Substitutions in a minibinder directed at a BFN domain-containing protein

The target was a BFN domain-containing protein from Bacteria candidate phyla.

Target sequence: MGSIKRGNLIEVEVDEIYIDKLLNTPILFLKECAGDRILPVWIGTSEAMSISLAKHHQILERPITHDLMKTLIKILDADIQNVIIQEVKNGTFYARIHITRGNSIYEIDARPSDSIAIALRFNAKIYVEENVMETGGSFILDKGLQKNLEKLTPETFGKFKL

Starting binder sequence: SRRKVRWRKNPFARRQALAAAVYVAKKLGVTVPGELRAVVRSRYVLTDDEVEEAARELAERYGIDPSREGQ

Folding the sequences together gives this model.
Amino acid sequence: MGSIKRGNLIEVEVDEIYIDKLLNTPILFLKECAGDRILPVWIGTSEAMSISLAKHHQILERPITHDLMKTLIKILDADIQNVIIQEVKNGTFYARIHITRGNSIYEIDARPSDSIAIALRFNAKIYVEENVMETGGSFILDKGLQKNLEKLTPETFGKFKL
Amino acid sequence: SRRKVRWRKNPFARRQALAAAVYVAKKLGVTVPGELRAVVRSRYVLTDDEVEEAARELAERYGIDPSREGQ
């Protein structure tokens, strides 16, 4: 059993949310900021809406849960240092929210969806442990190679050698 | 370090790889069936029958028809 902290944190950003039609469940796609990997995370519908609102800077007439959480954290004179998706176990991702208050740092167990919703509202960095990205992430196609393949038509096929 | 896994022996890795293929198809504009299969094969050792099984799941679960170009 290795440590859940491996020393390498991969910074990610919220990129897209698409629907798993079989489960009727949103999939959040976290994109590696300085690399070519993505991490798909199945989340709830209300959490997907919350993340989307925060990503697009949209404010509803009534506060939703994560807006209320932000207000409570701020009233207590606390801030968000970062969030980390630290572990995947039996297909479930686990995250931690790091809250600062004064000279203290608090670590709170949370779902990835809630952690991300909070991080976006505080403009805090979102990280994934390297072993989580290795276990659950995938490399995406090189856009340069994709463009070259898309240029191949019956007329031009065979002119490009790779 | 990462190694390819058998398609049918690791449902979690399969789930993650198929979702990555959806991302490639929808976000990056990849519509050619062979390229969608390439994303799946980047993580798995697949027989031809298993590639067709993956293509069916992409179509049924995510609405991506790898047999039709331009969709």

All structures and binding effects described here are model predictions, not experimental findings.

In round 1, due to A20S+A38E, the predicted interaction was greatly reinforced relative to the starting design. On the binder's first helix, A20 had only grazed the target, whereas S20 hydrogen-bonded to target S138. On the second helix, A38 had made no steady contact, whereas E38 hydrogen-bonded to target N148 and lay against L152. The pose shifted, bringing binder Y23, K27 and L28 against target Y18, L162 and F160, respectively, while binder R43 lost its bonds to the target backbone at T135 and G137. Both new side chains plausibly helped by reaching unused polar partners, though neither was tested alone. This variant became the reference.

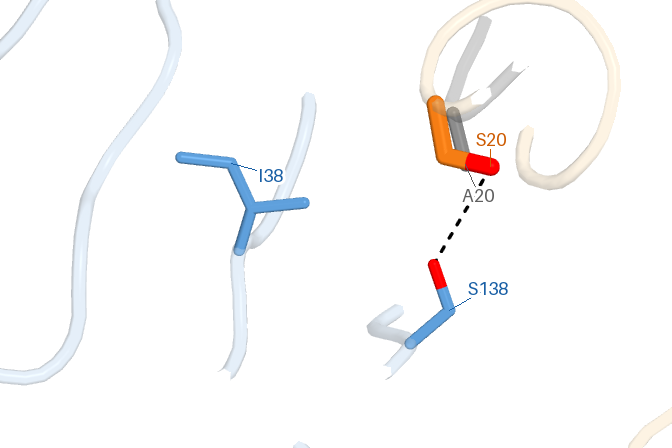
A20S beside target I38 and S138, with the old side chain in gray, the new one in orange and target residues in blue. Throughout, dashed lines are the polar contacts of just the one model drawn; the discussion ignores those that don't recur across predictions.

In round 2, with S42N+R61Y in place, the target was predicted to be engaged less well than by the reference. On the second helix, N42 kept the serine's contact with target L145 and added a hydrogen bond to D142. On the third, Y61 retained a backbone bond to target K21 but lacked the arginine's salt bridge with D20 and its packing against L22. Neighboring binder Y62 also lost packing. These losses may have outweighed the new bond, and the reference was kept.

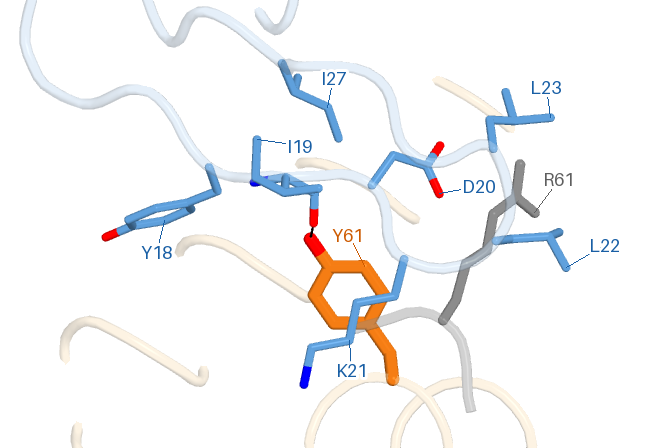
R61Y with target D20, K21, L22 and nearby residues.

In round 3, with A19Y+R61E in place, predicted binding was far weaker than for the reference, and the variant could not be placed reliably. Binder A19, on the first helix, had nestled against target I27, F29, P40 and W42, where a tyrosine probably had too little room. R61E put a negative charge where the arginine had paired with acidic target D20. Either change could have been responsible.

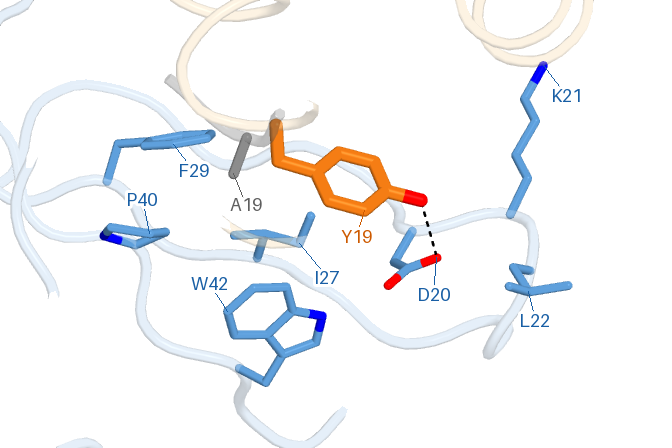
A19Y with target I27, F29, P40 and W42.

In round 4, K26E+L28I was evaluated for its effect on binding, and the prediction was strongly unfavorable. In the reference, these first-helix residues had rested on aromatic rings of the target, K26 on Y18 and L28 on F160. Glutamate reversed a charge near target D15 and E16, and isoleucine branches closer to the backbone than leucine, which tends to suit a helix less well. Without a dependable pose, both explanations remained tentative.

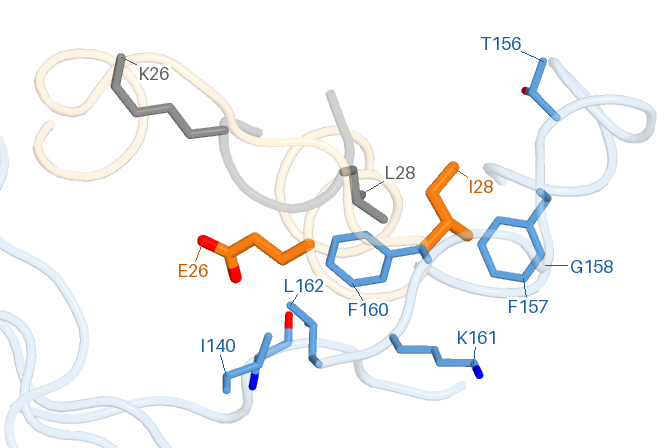
L28I and K26E, overlaid on the reference pose, with target I140, F157, F160 and L162.

In round 5, in the L28R+S42Y variant, the modelled interaction was weakened. Binder R28 lay against target Q146 instead of F160, giving up a hydrophobic pairing, while Y42 contacted target L145 just as the much smaller serine had. Binder K27 lost target L162, and binder E35 lost its hydrogen bond and packing with target T153. The added bulk apparently offered little in return.

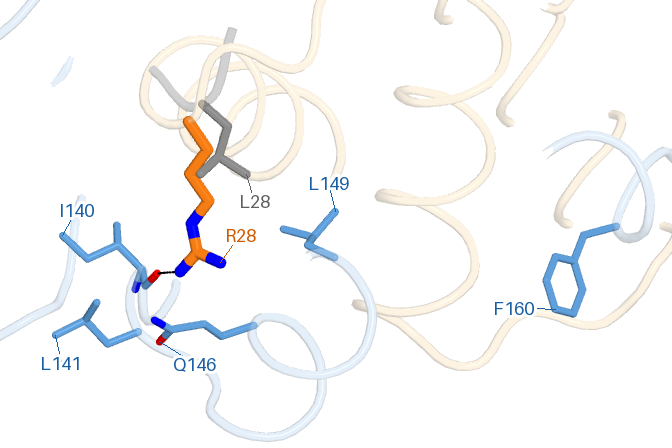
L28R with target Q146, F160 and nearby residues.

In round 6, binding was evaluated for F12H+E60Y, which was predicted to hurt it. Binder F12, on the first helix, had filled a largely nonpolar patch formed by target V88, G91, F93, T135 and G136, but the smaller, more polar histidine only brushed G91. Third-helix position 60 remained marginal with either side chain. The pose shifted, and binder V32 and P33 met the target's C-terminal loop, while binder R15 lost its bond to the target G91 backbone. The vacated patch was the likelier cause.

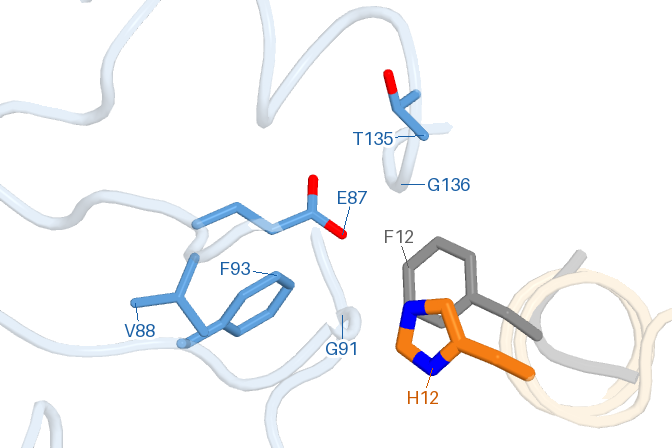
F12H with target V88, G91, F93, T135 and G136.

In round 7, due to R3M+F12A, the predicted interaction was severely undermined. Binder R3, in the N-terminal loop, had no steady partner, and methionine only skimmed target F139. Alanine at position 12 kept none of the phenylalanine's contacts, and the bond from binder R15 to target G91 was again lost. This suggested that the ring both covered the patch and steadied the adjacent helical turn.

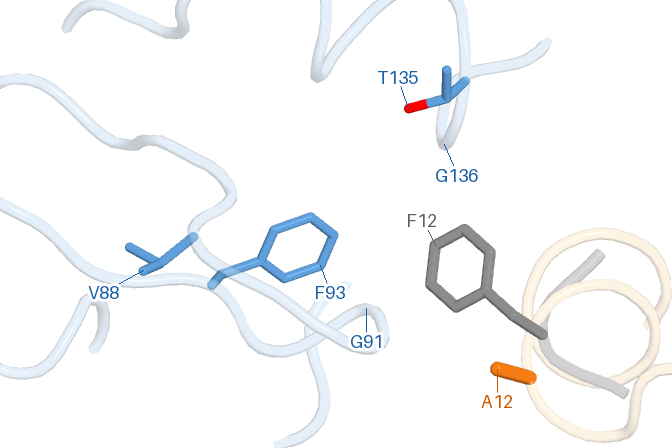
F12A with target V88, G91, F93, T135 and G136.

In round 8, with Y23F+K27F in place, the target was expected to be engaged far less well than by the reference, and no trustworthy pose emerged. Binder Y23, on the first helix, had hydrogen-bonded to target D15 while packing against E16, Y18, F29, I38 and I140. One turn along, binder K27 had formed salt bridges with target D15 and E16. The phenylalanines removed both the hydroxyl and the positive charge, presumably leaving this acidic pair without partners.

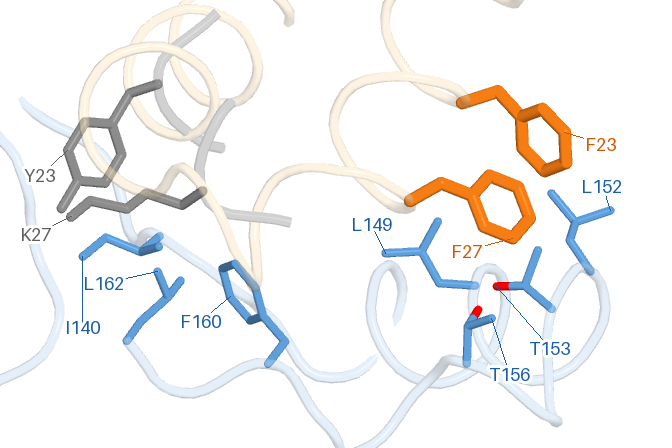
Y23F and K27F, overlaid on the reference pose, with target I140, L149, F160 and L162.

In round 9, with R15Q+Y23L in place, computed binding was much weaker than for the reference, and the binder's placement was uncertain. Binder R15, on the first helix, had lain against target W42 and bonded to the G91 backbone. Glutamine is shorter and lacks the positive charge that favors contact with a tryptophan ring. Leucine at binder position 23 offered neither ring nor hydroxyl. The two effects could not be separated.

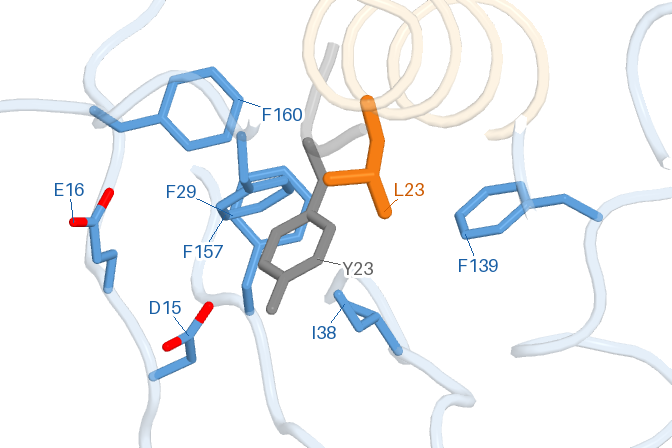
Y23L with target D15, E16, F29 and I38.

In round 10, Q16D+K27Y was assessed, and the predicted effect on binding was strongly unfavorable, with no reliable pose. Binder Q16, on the first helix, had hydrogen-bonded to the target backbone at P40 and G136. Aspartate is shorter and cannot donate hydrogen bonds as the glutamine amide does. Tyrosine at binder position 27, like phenylalanine earlier, could not form salt bridges with target D15 and E16.

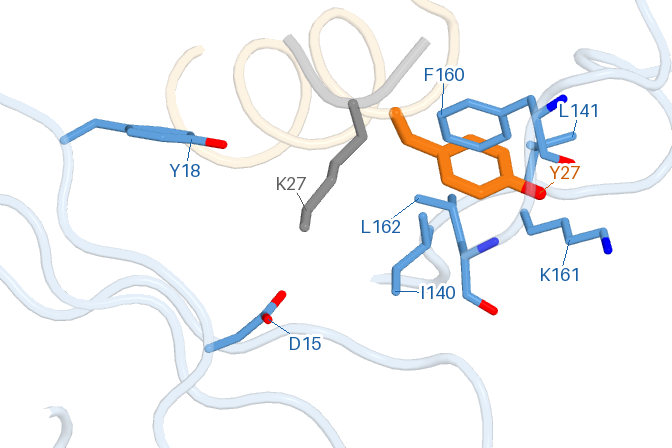
K27Y, overlaid on the reference pose, with target D15, Y18, F160 and L162.

In round 11, in the Y23F+K26F variant, the predicted interaction was greatly weakened, and the model settled on no clear arrangement. Binder K27 was retained this time, but Y23F again removed the hydroxyl facing target D15, and K26F replaced the flexible, charged chain on target Y18 with a rigid ring. The recurrence suggested a role for the hydroxyl, although Y23F was never tested alone.

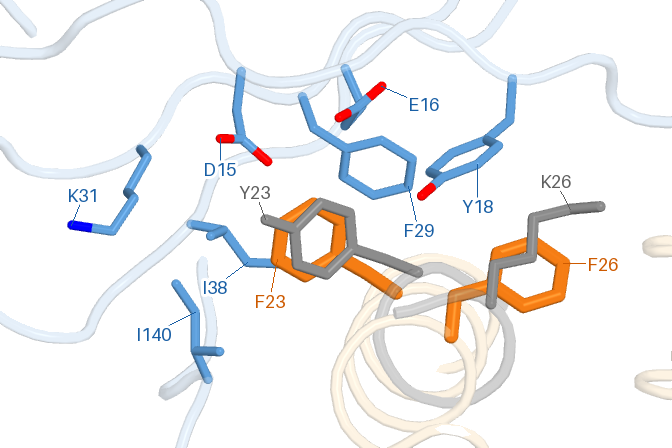
Y23F and K26F with target D15, E16, Y18 and F29.

In round 12, binding was evaluated for F12Y+V24I, which hurt it considerably in the prediction. Binder Y12 kept target G91 and F93 and reached N90, but left V88, T135 and G136, perhaps because the patch accommodated a hydroxyl poorly. On the first helix, I24 touched target I140 as valine had. Binder R43 gained a salt bridge with target D142 and binder V32 met target F157, but binder contacts with target T153, F160 and L162 were lost.

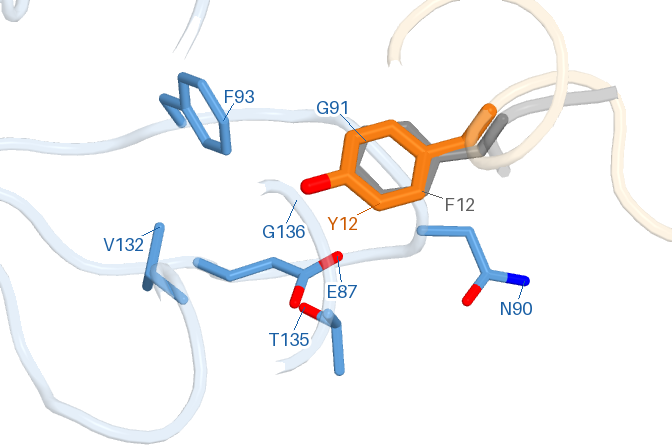
F12Y with target N90, G91, F93, T135 and G136.

In round 13, due to Y23K+R43N, the modelled interaction was badly undermined, and no credible complex was obtained. Lysine at binder position 23 could in principle pair with target D15, but lacked the flat ring that had met F29, I38 and I140. Binder R43, on the second helix, had bonded to the target backbone at F139 and I140, which was probably beyond the reach of asparagine.

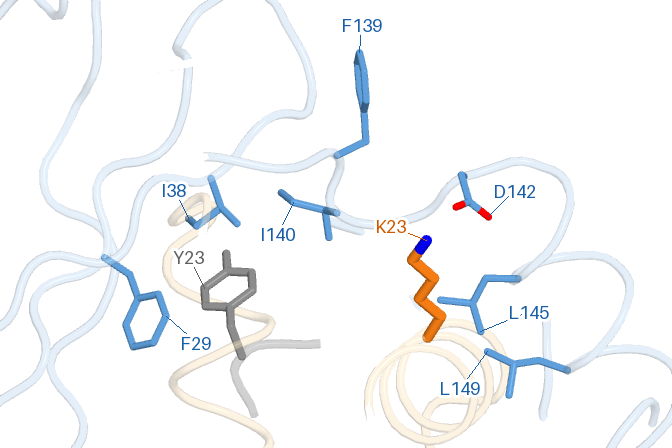
Y23K, overlaid on the reference pose, with target F29, I38, F139 and I140.

In round 14, with V24W+R43K in place, the target was predicted to be engaged much less well than by the reference. Binder W24 kept the valine's contact with target I140, bonded to its backbone and reached L141. K43, however, lost the arginine's backbone bonds and merely grazed target S138, suggesting that charge alone could not replace the guanidinium group. As with V24I, contacts with target T153, F160 and L162 were lost, so bulk at binder position 24 may also have contributed.

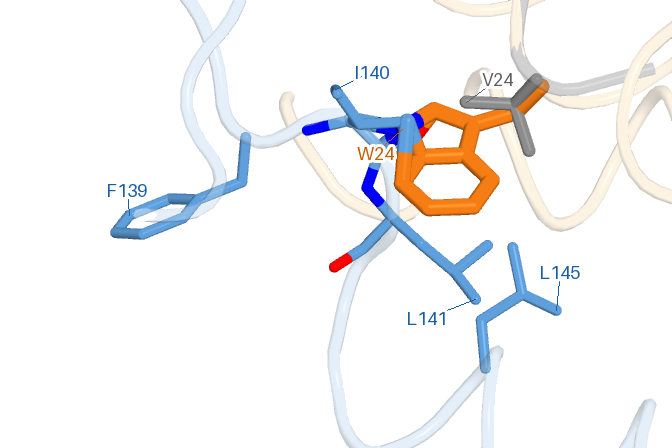
V24W with target F139, I140, L141 and L145.

In round 15, with F12N+S42E in place, expected binding was far weaker than for the reference, and the pose was unresolved. Binder N12 offered a small polar group to the patch around target V88 and F93. Binder E42 replaced the serine on target L145 and may have brought a negative charge too near D142. The first change fitted the earlier results at position 12, but its share was unknown.

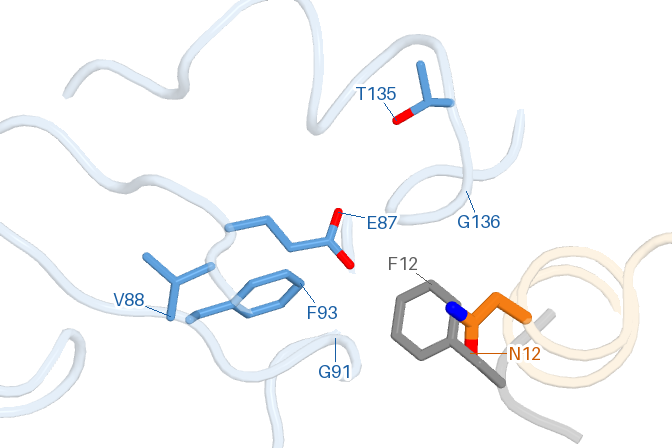
F12N with target V88, G91, F93, T135 and G136.

In round 16, F12Y+R61H was examined, and the computed effect on binding was highly unfavorable. Binder Y12 packed only against target G91, and H61 touched target D20 without a salt bridge. The pose shifted, and although binder V39 reached target L145, binder R15 and Q16 lost their bonds to the target backbone at G91 and P40. Disturbing anchors on separate helices probably loosened the whole interface.

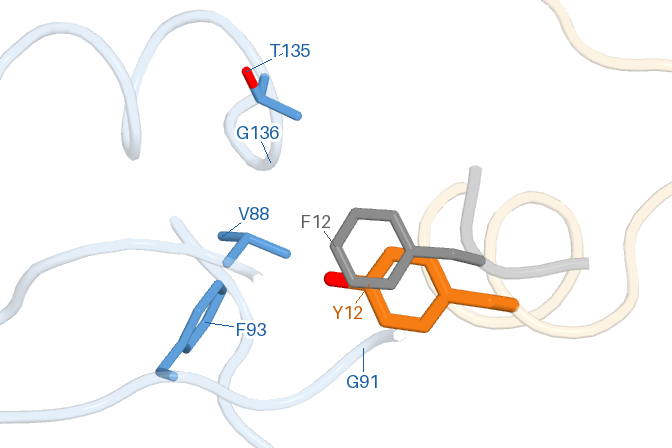
F12Y with target V88, G91, F93, T135 and G136.

In round 17, in the R3A+R61Y variant, the predicted interaction was weakened. Binder position 3 had no steady contact before or after. Y61 bonded to the target backbone at I19 and rested on K21, but lost the salt bridge with D20 and the packing on L22. Since R61Y had also accompanied a decline in round 2, losing the arginine was the more plausible cause. The round 1 design remained the reference.

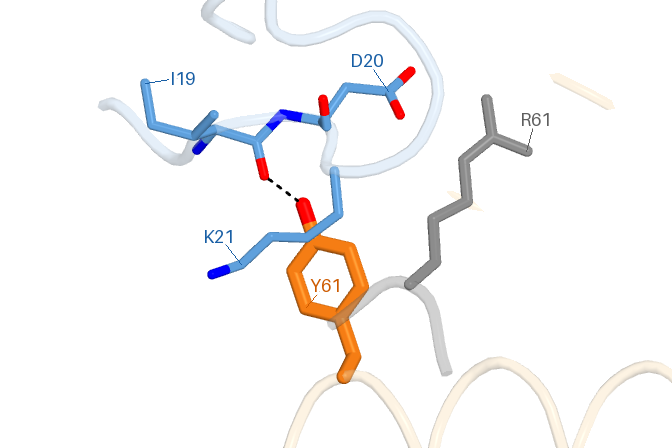
R61Y with target I19, D20 and K21, the reference binder being overlaid on the variant's pose.

In round 18, binding was evaluated for E35Q+Y62L, which was predicted to help it. On the second helix, Q35 kept the glutamate's packing on target L149 and its hydrogen bond to T153, but without a charge. On the third, Y62 had packed against target I19, D20 and I27 and hydrogen-bonded to D20, whereas L62 only brushed K21. Binder A19 and V24 also lost target F29 and I140, respectively. The contacts did not explain the gain, although a neutral amide may be easier to bury beside a leucine. Both substitutions were retained.

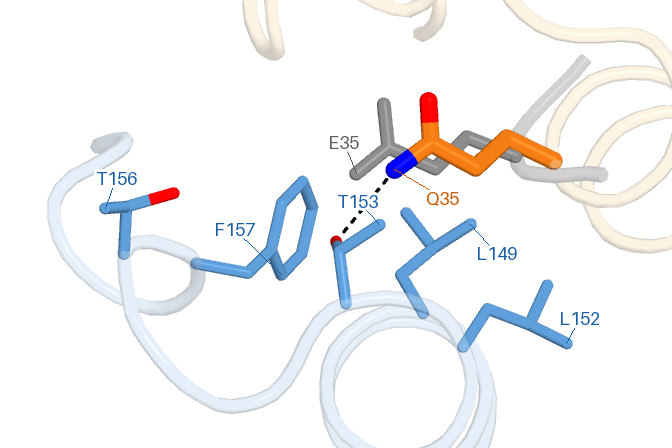
E35Q with target L149, L152 and T153.

The best design overall carried A20S+E35Q+A38E+Y62L. It had a confidently modelled interface and was predicted to bind far better than the starting design.

Final binder sequence: SRRKVRWRKNPFARRQALASAVYVAKKLGVTVPGQLREVVRSRYVLTDDEVEEAARELAERLGIDPSREGQ

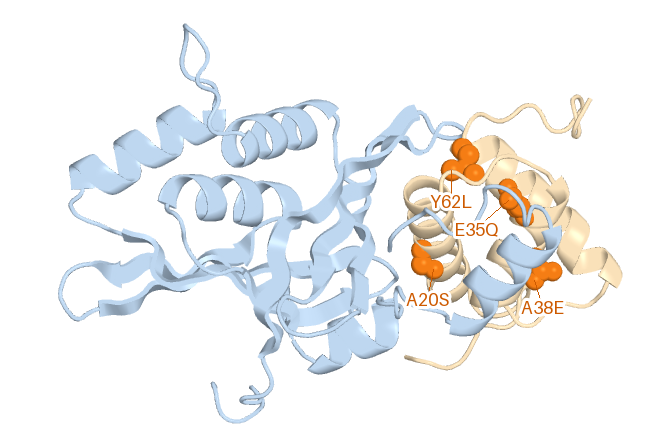
The final complex, with the target in pale blue, the binder in pale orange and side chains differing from the start as orange spheres.

Because substitutions were always paired, preferences at single positions remained inferences. The predictions favored a first helix that carried much of the interface: a nonpolar ring, F12, on the target patch around V88 and F93; a long cation, R15, against target W42; an amide, Q16, for the target backbone at P40 and G136; and a small residue, A19, against target P40 and W42. Further along, they favored both the ring and hydroxyl of Y23 at target F29 and D15, lysines at 26 and 27 near target Y18 and E16, and leucine at 28 against the target's C-terminal loop.

On the other helices, they favored arginine at 43 for the target backbone at F139 and I140, arginine at 61 for target D20, and hydrogen-bonding side chains at 35 and 38 for target T153 and N148. Serine at 20 accompanied the largest gain, although its bond to target S138 was not evident in the final model. The predictions disfavored smaller or more polar residues at binder position 12, any tested replacement of Y23, loss of the basic anchors, and added bulk at 19, 24 or 42, even where a larger side chain made new contacts.